# Reading a minibinder interface on FlgN, change by change

The starting design is a 68-residue minibinder with three helices, set against a helical face of the flagellar protein FlgN from Tsukamurella. All structures and binding outcomes here are computed, and none has been tested experimentally.

Target: MTGPAPQLTANEVSMHLLALARELDRLTSALNNEDVELARMSEELKLADARAFLGAEGSVDARKAIAVTQTAELRAAVAVKEAVVRGLIRESKALYARIDVGRTHGVNLRSELKTLGVQP

Starting binder: ETALEAYRKFIKAFKELAGILKDGDDFDPGTAKKAYKKFQKAKKEFEKILEKDPSVEDLEKLFKAILQ

Predicted structure:
Amino acid sequence: MTGPAPQLTANEVSMHLLALARELDRLTSALNNEDVELARMSEELKLADARAFLGAEGSVDARKAIAVTQTAELRAAVAVKEAVVRGLIRESKALYARIDVGRTHGVNLRSELKTLGVQP
Amino acid sequence: ETALEAYRKFIKAFKELAGILKDGDDFDPGTAKKAYKKFQKAKKEFEKILEKDPSVEDLEKLFKAILQ
């Protein structure tokens, strides 16, 4: 009647939560790596911009325009890296929410199994 | 338009403007003004795509293309 099927379902929830936890660990490591790299690249851009400005001649506005054109590719790379960091944060938040739902589901399932007299 | 296509348009417009500016005092002001507007438009379109938060996978491909 209340045979092994509910016990298998509880095990399936536990395995799913372990998989989500492993994915969260992967995202956390990726986010840490990207954050460090973004900081390094941001400082590199500041230095490149300053060097380009100091090496340029003309009015302040002309020198700024030259610096922007000389650093355009690095500036784009930084912007993309910033977007990667935002994406990883968003993915991490979604994963936390899924883990919270799964924990709540697992608790309810264990309560149902205990009520029916089925123990893992 | 993909983020890579927008990036390529932005860089093409940037290189056109940079070439005009490097030629110094002999550049045609009308040509320079047109190139500057094209560059600003392409830059805004690229930034707009990044603000829509493309997938991390697409962004990583773009980042690798920029560095090559």

The binder lies along the target's stretch from Thr69 to Arg90, a surface rich in alanine and valine. Its first helix covers the Thr69 end, and its second puts Phe46 and Leu50 over the middle. The third contributes a hydrophobic row of Val56, Leu59, Leu62, Phe63 and Ile66. In the preceding loop, binder Asp53 pairs with target Arg86 and Arg90.

Each round changes the working design, meaning the best one so far, and is judged against it.

## Round 1: Phe14→His/Val56→Ile

Swap in Phe14→His/Val56→Ile and the binder is predicted to end up stronger. His14 keeps the old ring's contacts with target Thr69 and Ala72 and adds a hydrogen bond to the Thr69 backbone. Ile56, one carbon larger than valine, still covers target Gly87 and Leu88 and now reaches Glu91. Binder Ile11 also comes against target Glu73. Either change could be helping, and both enter the working design.

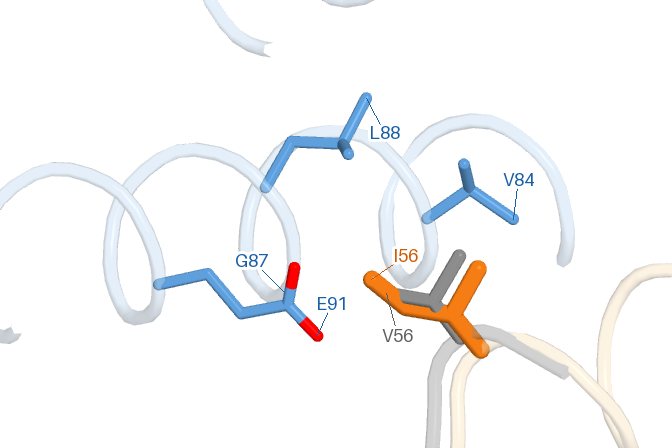
Val56→Ile beside target Val84, Gly87, Leu88 and Glu91, with the old side chain gray, the new one orange and target residues blue. In every panel, a dashed line is a polar contact in that particular model; the text counts only contacts that most of the models share.

## Round 2: Leu67→Phe

As a variant of the working design, Leu67→Phe is a weaker predicted binder. Leucine only grazes target Ala77, whereas the ring rests against it, but binder Ile11 loses touch with target Glu73. The contacts offer no clear explanation for the drop. Leu67 stays.

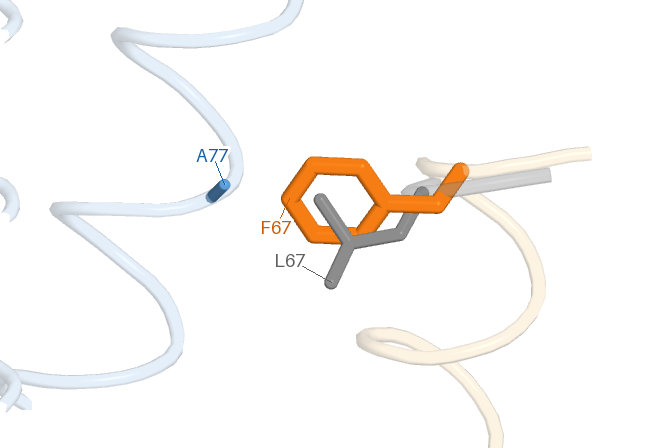
Leu67→Phe next to target Ala77.

## Round 3: Phe10→Tyr/Asp25→Gly

With Phe10→Tyr/Asp25→Gly, modelled affinity increases. Tyr10 retains the contact with target Ala72 and extends to Ala76, while binder Ile11 moves off target Glu73. Position 25 sits in a loop and has no lasting target contact as either residue, though glycine could ease the turn. This round cannot separate the two changes, and both are carried forward.

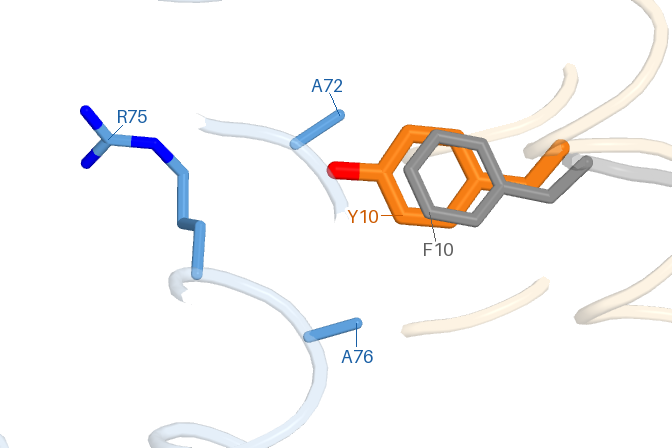
Phe10→Tyr near target Ala72, Arg75 and Ala76.

## Round 4: Ile56→Phe/Ile66→Asn

The prediction for Ile56→Phe/Ile66→Asn is severely impaired binding. No reliable bound arrangement emerges, so only the old contacts can guide us. Ile56 lies over target Gly87 and Leu88, where a ring may be too bulky. Ile66 covers target Ala76 and Ala77, whose methyl groups offer an amide no hydrogen-bond partner. Either could be responsible, and neither is kept.

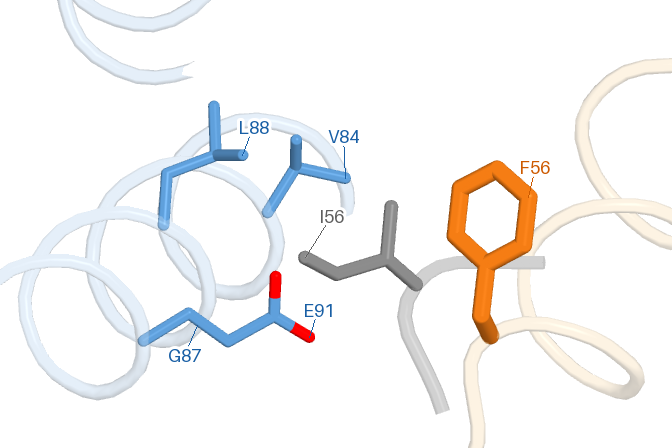
Ile56→Phe, laid onto the earlier design's pose, with target Val84, Gly87, Leu88 and Glu91.

## Round 5: Leu17→Gln/Phe63→Asp

Put in Leu17→Gln/Phe63→Asp and the expected result is a weaker binder. Gln17 stays on target Thr69 and adds a hydrogen bond to it. Phe63 spans target Met41, Ala77, Val80 and Lys81; aspartate holds on to Val80 and forms a salt bridge with Lys81, but leaves Met41 and Ala77 and brings its charge near Glu34.

Nearby, binder Leu59 loses target Val80, and Ile66 shifts from Ala76 to Val80. The new polar bonds probably cannot repay the lost hydrophobic cover, although neither change is tested alone. Both are dropped.

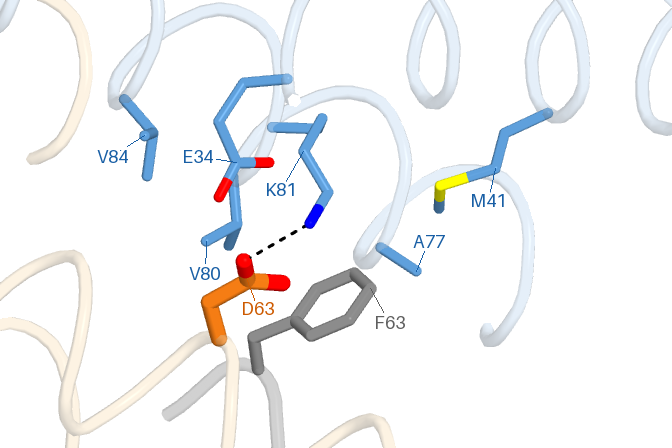
Phe63→Asp among target Glu34, Met41, Ala77, Val80, Lys81 and Val84.

## Round 6: Asp53→Thr

The Asp53→Thr variant is computed to bind less well than the working design. Threonine still touches target Arg90, but it is neutral, so the salt bridges to Arg86 and Arg90 disappear. That is the likely cost, and Asp53 remains.

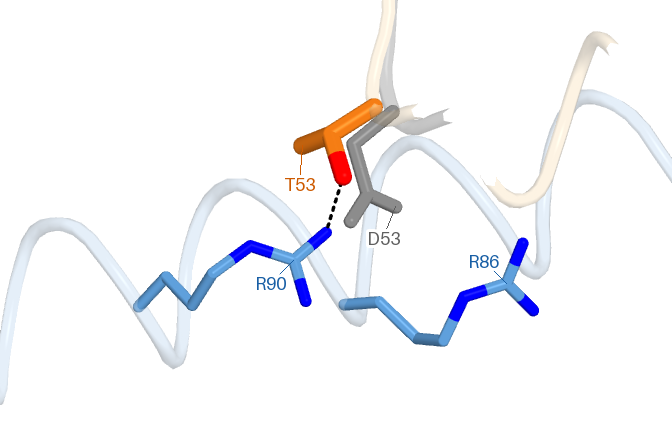
Asp53→Thr facing target Arg86 and Arg90.

## Round 7: Glu51→Pro/Phe63→Leu

After Glu51→Pro/Phe63→Leu, predicted affinity falls sharply. The complex can no longer be placed with confidence. Glu51 only brushes target Arg86, but proline could distort the binder's second helix right beside Leu50, whose backbone hydrogen-bonds to that arginine. Leucine at 63 also offers less surface for the patch around target Met41 and Val80. The blame cannot be divided, and both changes are discarded.

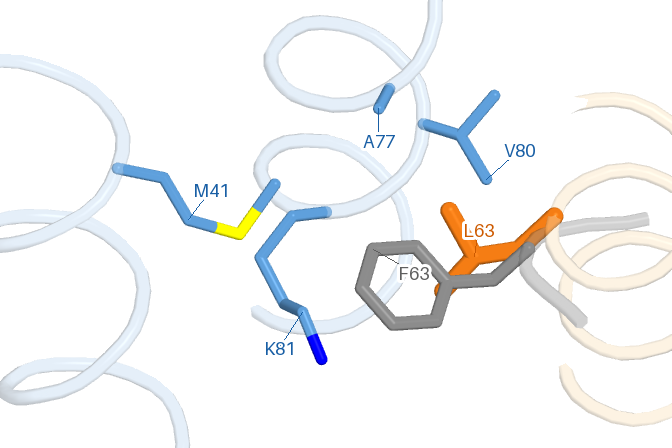
Phe63→Leu with target Met41, Ala77, Val80 and Lys81.

## Round 8: Tyr10→Phe

For Tyr10→Phe, the model gives essentially unaltered binding. The ring keeps target Ala72 and gives up Ala76, while binder Ile11 regains target Glu73. The hydroxyl therefore seems dispensable, which suggests that the gain in round 3 owes more to Asp25→Gly. With no advantage to reverting, Tyr10 stays.

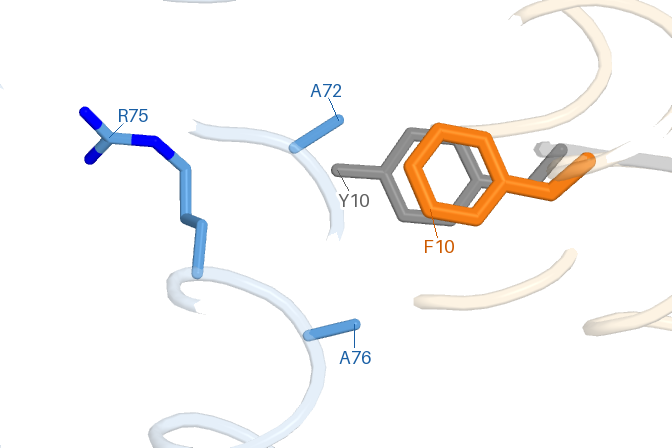
Tyr10→Phe near target Ala72, Arg75 and Ala76.

## Round 9: Asp53→Glu/Leu59→Lys

Introduce Asp53→Glu/Leu59→Lys and the binder comes out much weaker in the prediction. There is no trustworthy complex to inspect. Glutamate keeps the charge that faces target Arg86 and Arg90, but on a longer arm. Lysine puts a charge where leucine nestles among target Val80, Ala83 and Val84. Burying that charge looks the more disruptive move, though the pair cannot prove it. Neither is adopted.

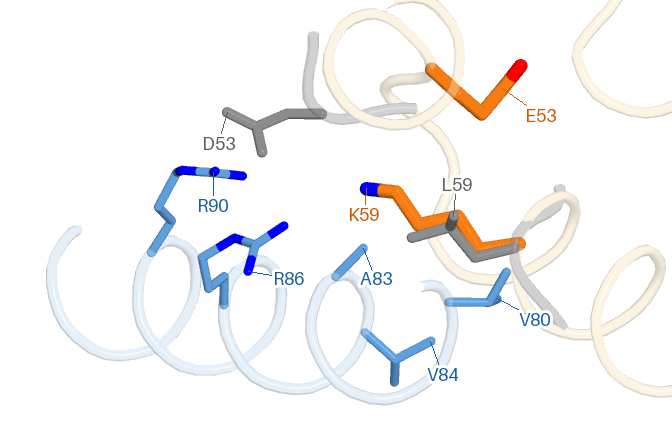
Leu59→Lys and Asp53→Glu with target Val80, Ala83, Val84, Arg86 and Arg90.

## Round 10: Leu17→Phe/Leu59→Ala

Leu17→Phe/Leu59→Ala makes a far weaker predicted binder than the working design. Its placement on the target is uncertain. Alanine would probably leave a gap over target Val80, Ala83 and Val84, while the larger Phe17 might crowd target Thr69. Both leucines are retained.

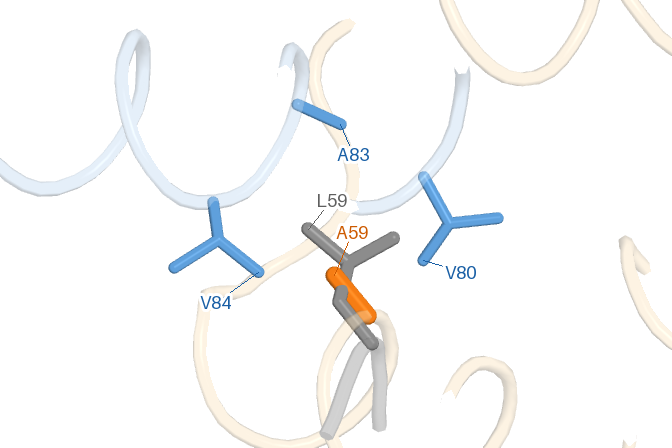
Leu59→Ala over target Val80, Ala83 and Val84.

## Round 11: Asp53→Glu/Ile56→Val

With Asp53→Glu/Ile56→Val, affinity is expected to decrease. Val56 still covers target Gly87 and Leu88 and even touches Glu91. Glu53 keeps the salt bridge to target Arg90 but loses Arg86, as does the backbone of binder Leu50.

In exchange, the backbone of binder Pro54 hydrogen-bonds to Arg90, and Ile66 picks up target Val80. Releasing Arg86 is a plausible cause of the decline. The working design is unchanged.

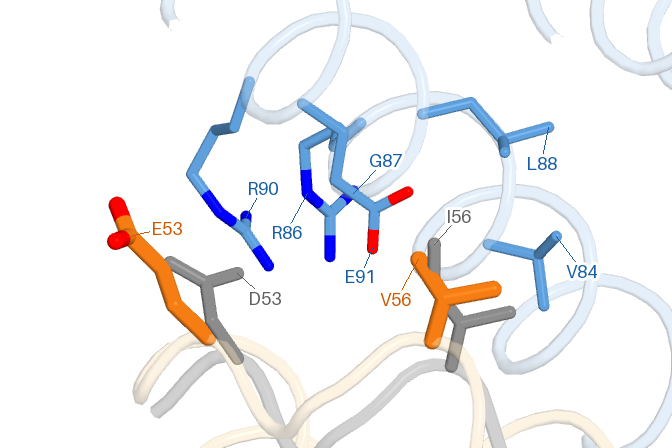
Ile56→Val and Asp53→Glu with target Val84, Arg86, Gly87, Leu88, Arg90 and Glu91.

## Round 12: Leu59→Phe

The computed outcome for Leu59→Phe is greatly impaired binding. This change alone is enough to leave no convincing bound structure. Phenylalanine is hydrophobic too, so the space by target Val80, Ala83 and Val84 appears to demand a particular size and shape. That fits the losses in the pairs containing lysine or alanine here. Leu59 stays.

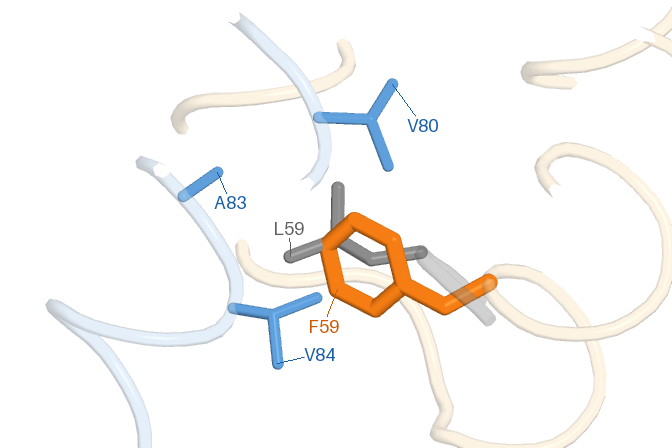
Leu59→Phe against target Val80, Ala83 and Val84.

## Round 13: Asp53→Glu

Swap in Asp53→Glu by itself and the modelled binder ends up weaker. Glutamate again pairs with target Arg90 and misses Arg86. Together with the threonine result, this suggests that the site needs both the negative charge and aspartate's short reach. The change could account for round 11, while its smaller effect points to Lys59 as the main problem in round 9. Asp53 is kept.

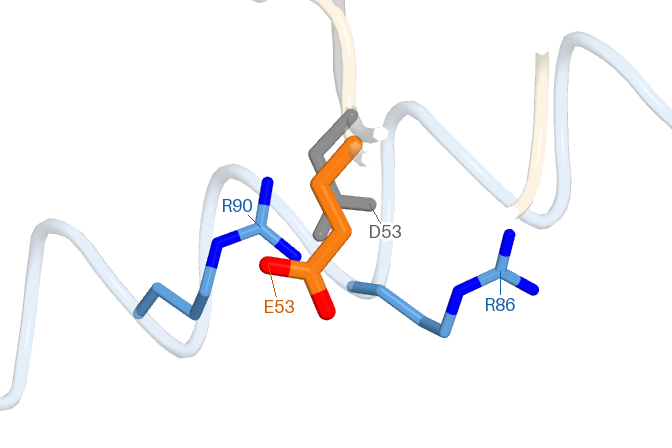
Asp53→Glu facing target Arg86 and Arg90.

## Round 14: Leu59→Glu/Phe63→Glu

As a variant of the working design, Leu59→Glu/Phe63→Glu is predicted to bind far more weakly. It finds no dependable position on the target. Carboxylates replace the hydrophobic side chains on either side of target Val80, one turn apart on the binder's helix. They would be costly to bury and could repel each other as well as target Glu34. Neither goes forward.

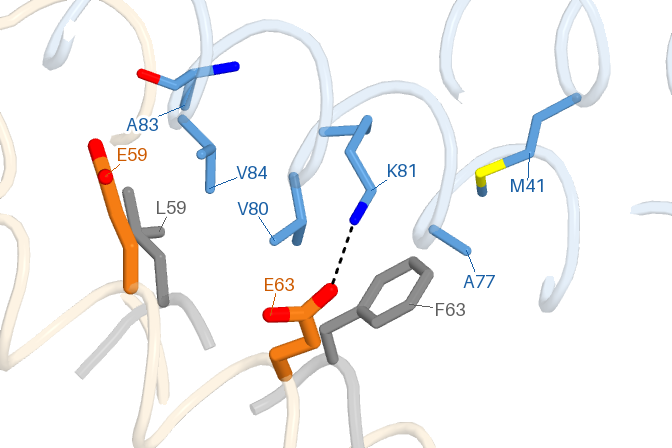
Phe63→Glu and Leu59→Glu with target Met41, Ala77, Val80, Lys81, Ala83 and Val84.

## Round 15: Tyr36→Asn

With Tyr36→Asn, affinity is predicted to drop. Tyrosine reaches from the binder's second helix to target Ala65, whereas the shorter asparagine makes no consistent contact. Binder Phe39 also comes off target Ala72, suggesting that the large ring helps seat this end of the helix. Tyr36 remains.

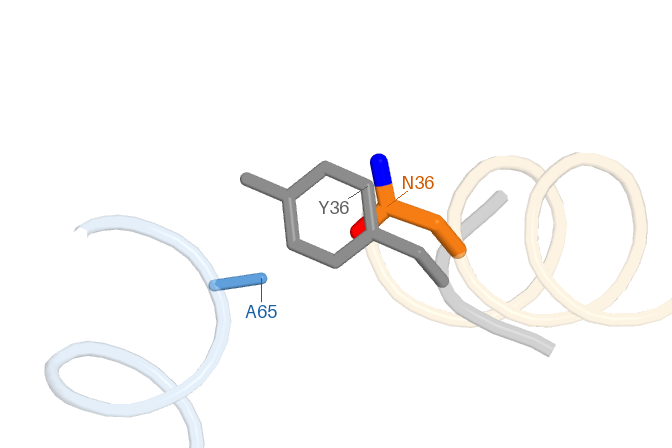
Tyr36→Asn near target Ala65.

## Round 16: Ile11→Lys

The prediction for Ile11→Lys is greatly improved binding. Ile11 only skims target Glu73, Lys11 makes no persistent target contact, and binder Tyr10 loses target Ala72, so direct contacts do not explain the gain. Lysine may feel a longer-range attraction to Glu73, or simply suit an exposed position better than isoleucine. It joins the working design.

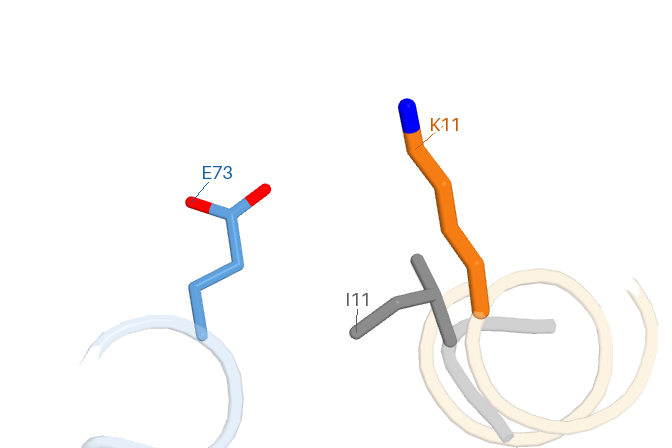
Ile11→Lys near target Glu73.

## The resulting design

The best design overall is the one from round 16, carrying Phe10→Tyr/Ile11→Lys/Phe14→His/Asp25→Gly/Val56→Ile. It is predicted to bind far better than the start, with a confidently modelled interface.

Final binder: ETALEAYRKYKKAHKELAGILKDGGDFDPGTAKKAYKKFQKAKKEFEKILEKDPSIEDLEKLFKAILQ

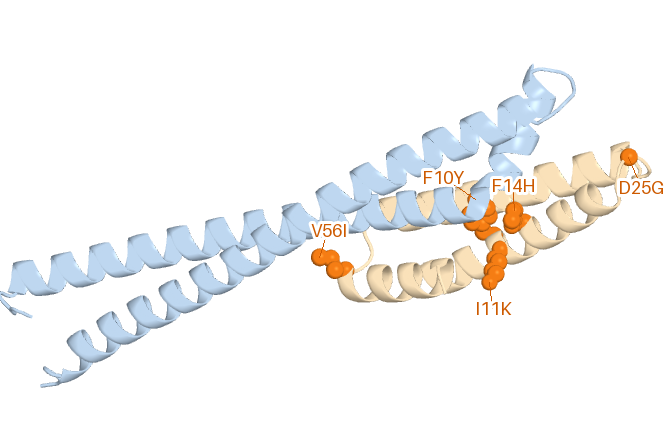
The whole final complex, with the target pale blue, the binder pale orange and side chains that differ from the start shown as orange spheres.

## What FlgN wants from a binder

The predictions favor a closely fitted hydrophobic center. Keep binder Leu59 on target Val80, Ala83 and Val84, since every variant that replaces it fares far worse. Phe63 over target Met41, Ala77, Val80 and Lys81, and Ile66 over Ala76 and Ala77, also look worth preserving, though they are only changed in pairs. Binder Tyr7, Phe46, Leu50 and Leu62 complete this surface but are never varied.

At one end, the models prefer aspartate at binder position 53, engaging both target Arg86 and Arg90, with a branched aliphatic residue at 56. At the other, they favor Tyr36 reaching target Ala65, and accept either tyrosine or phenylalanine at 10. Lysine at 11 has strong support as a single change, despite its unclear mechanism. His14, bonded to the target's Thr69 backbone, and Gly25 in the loop each come from a favorable pair.

The predictions argue against charges in the hydrophobic center, extra bulk at 59 or 67, a neutral or longer side chain at 53, and possibly proline at 51.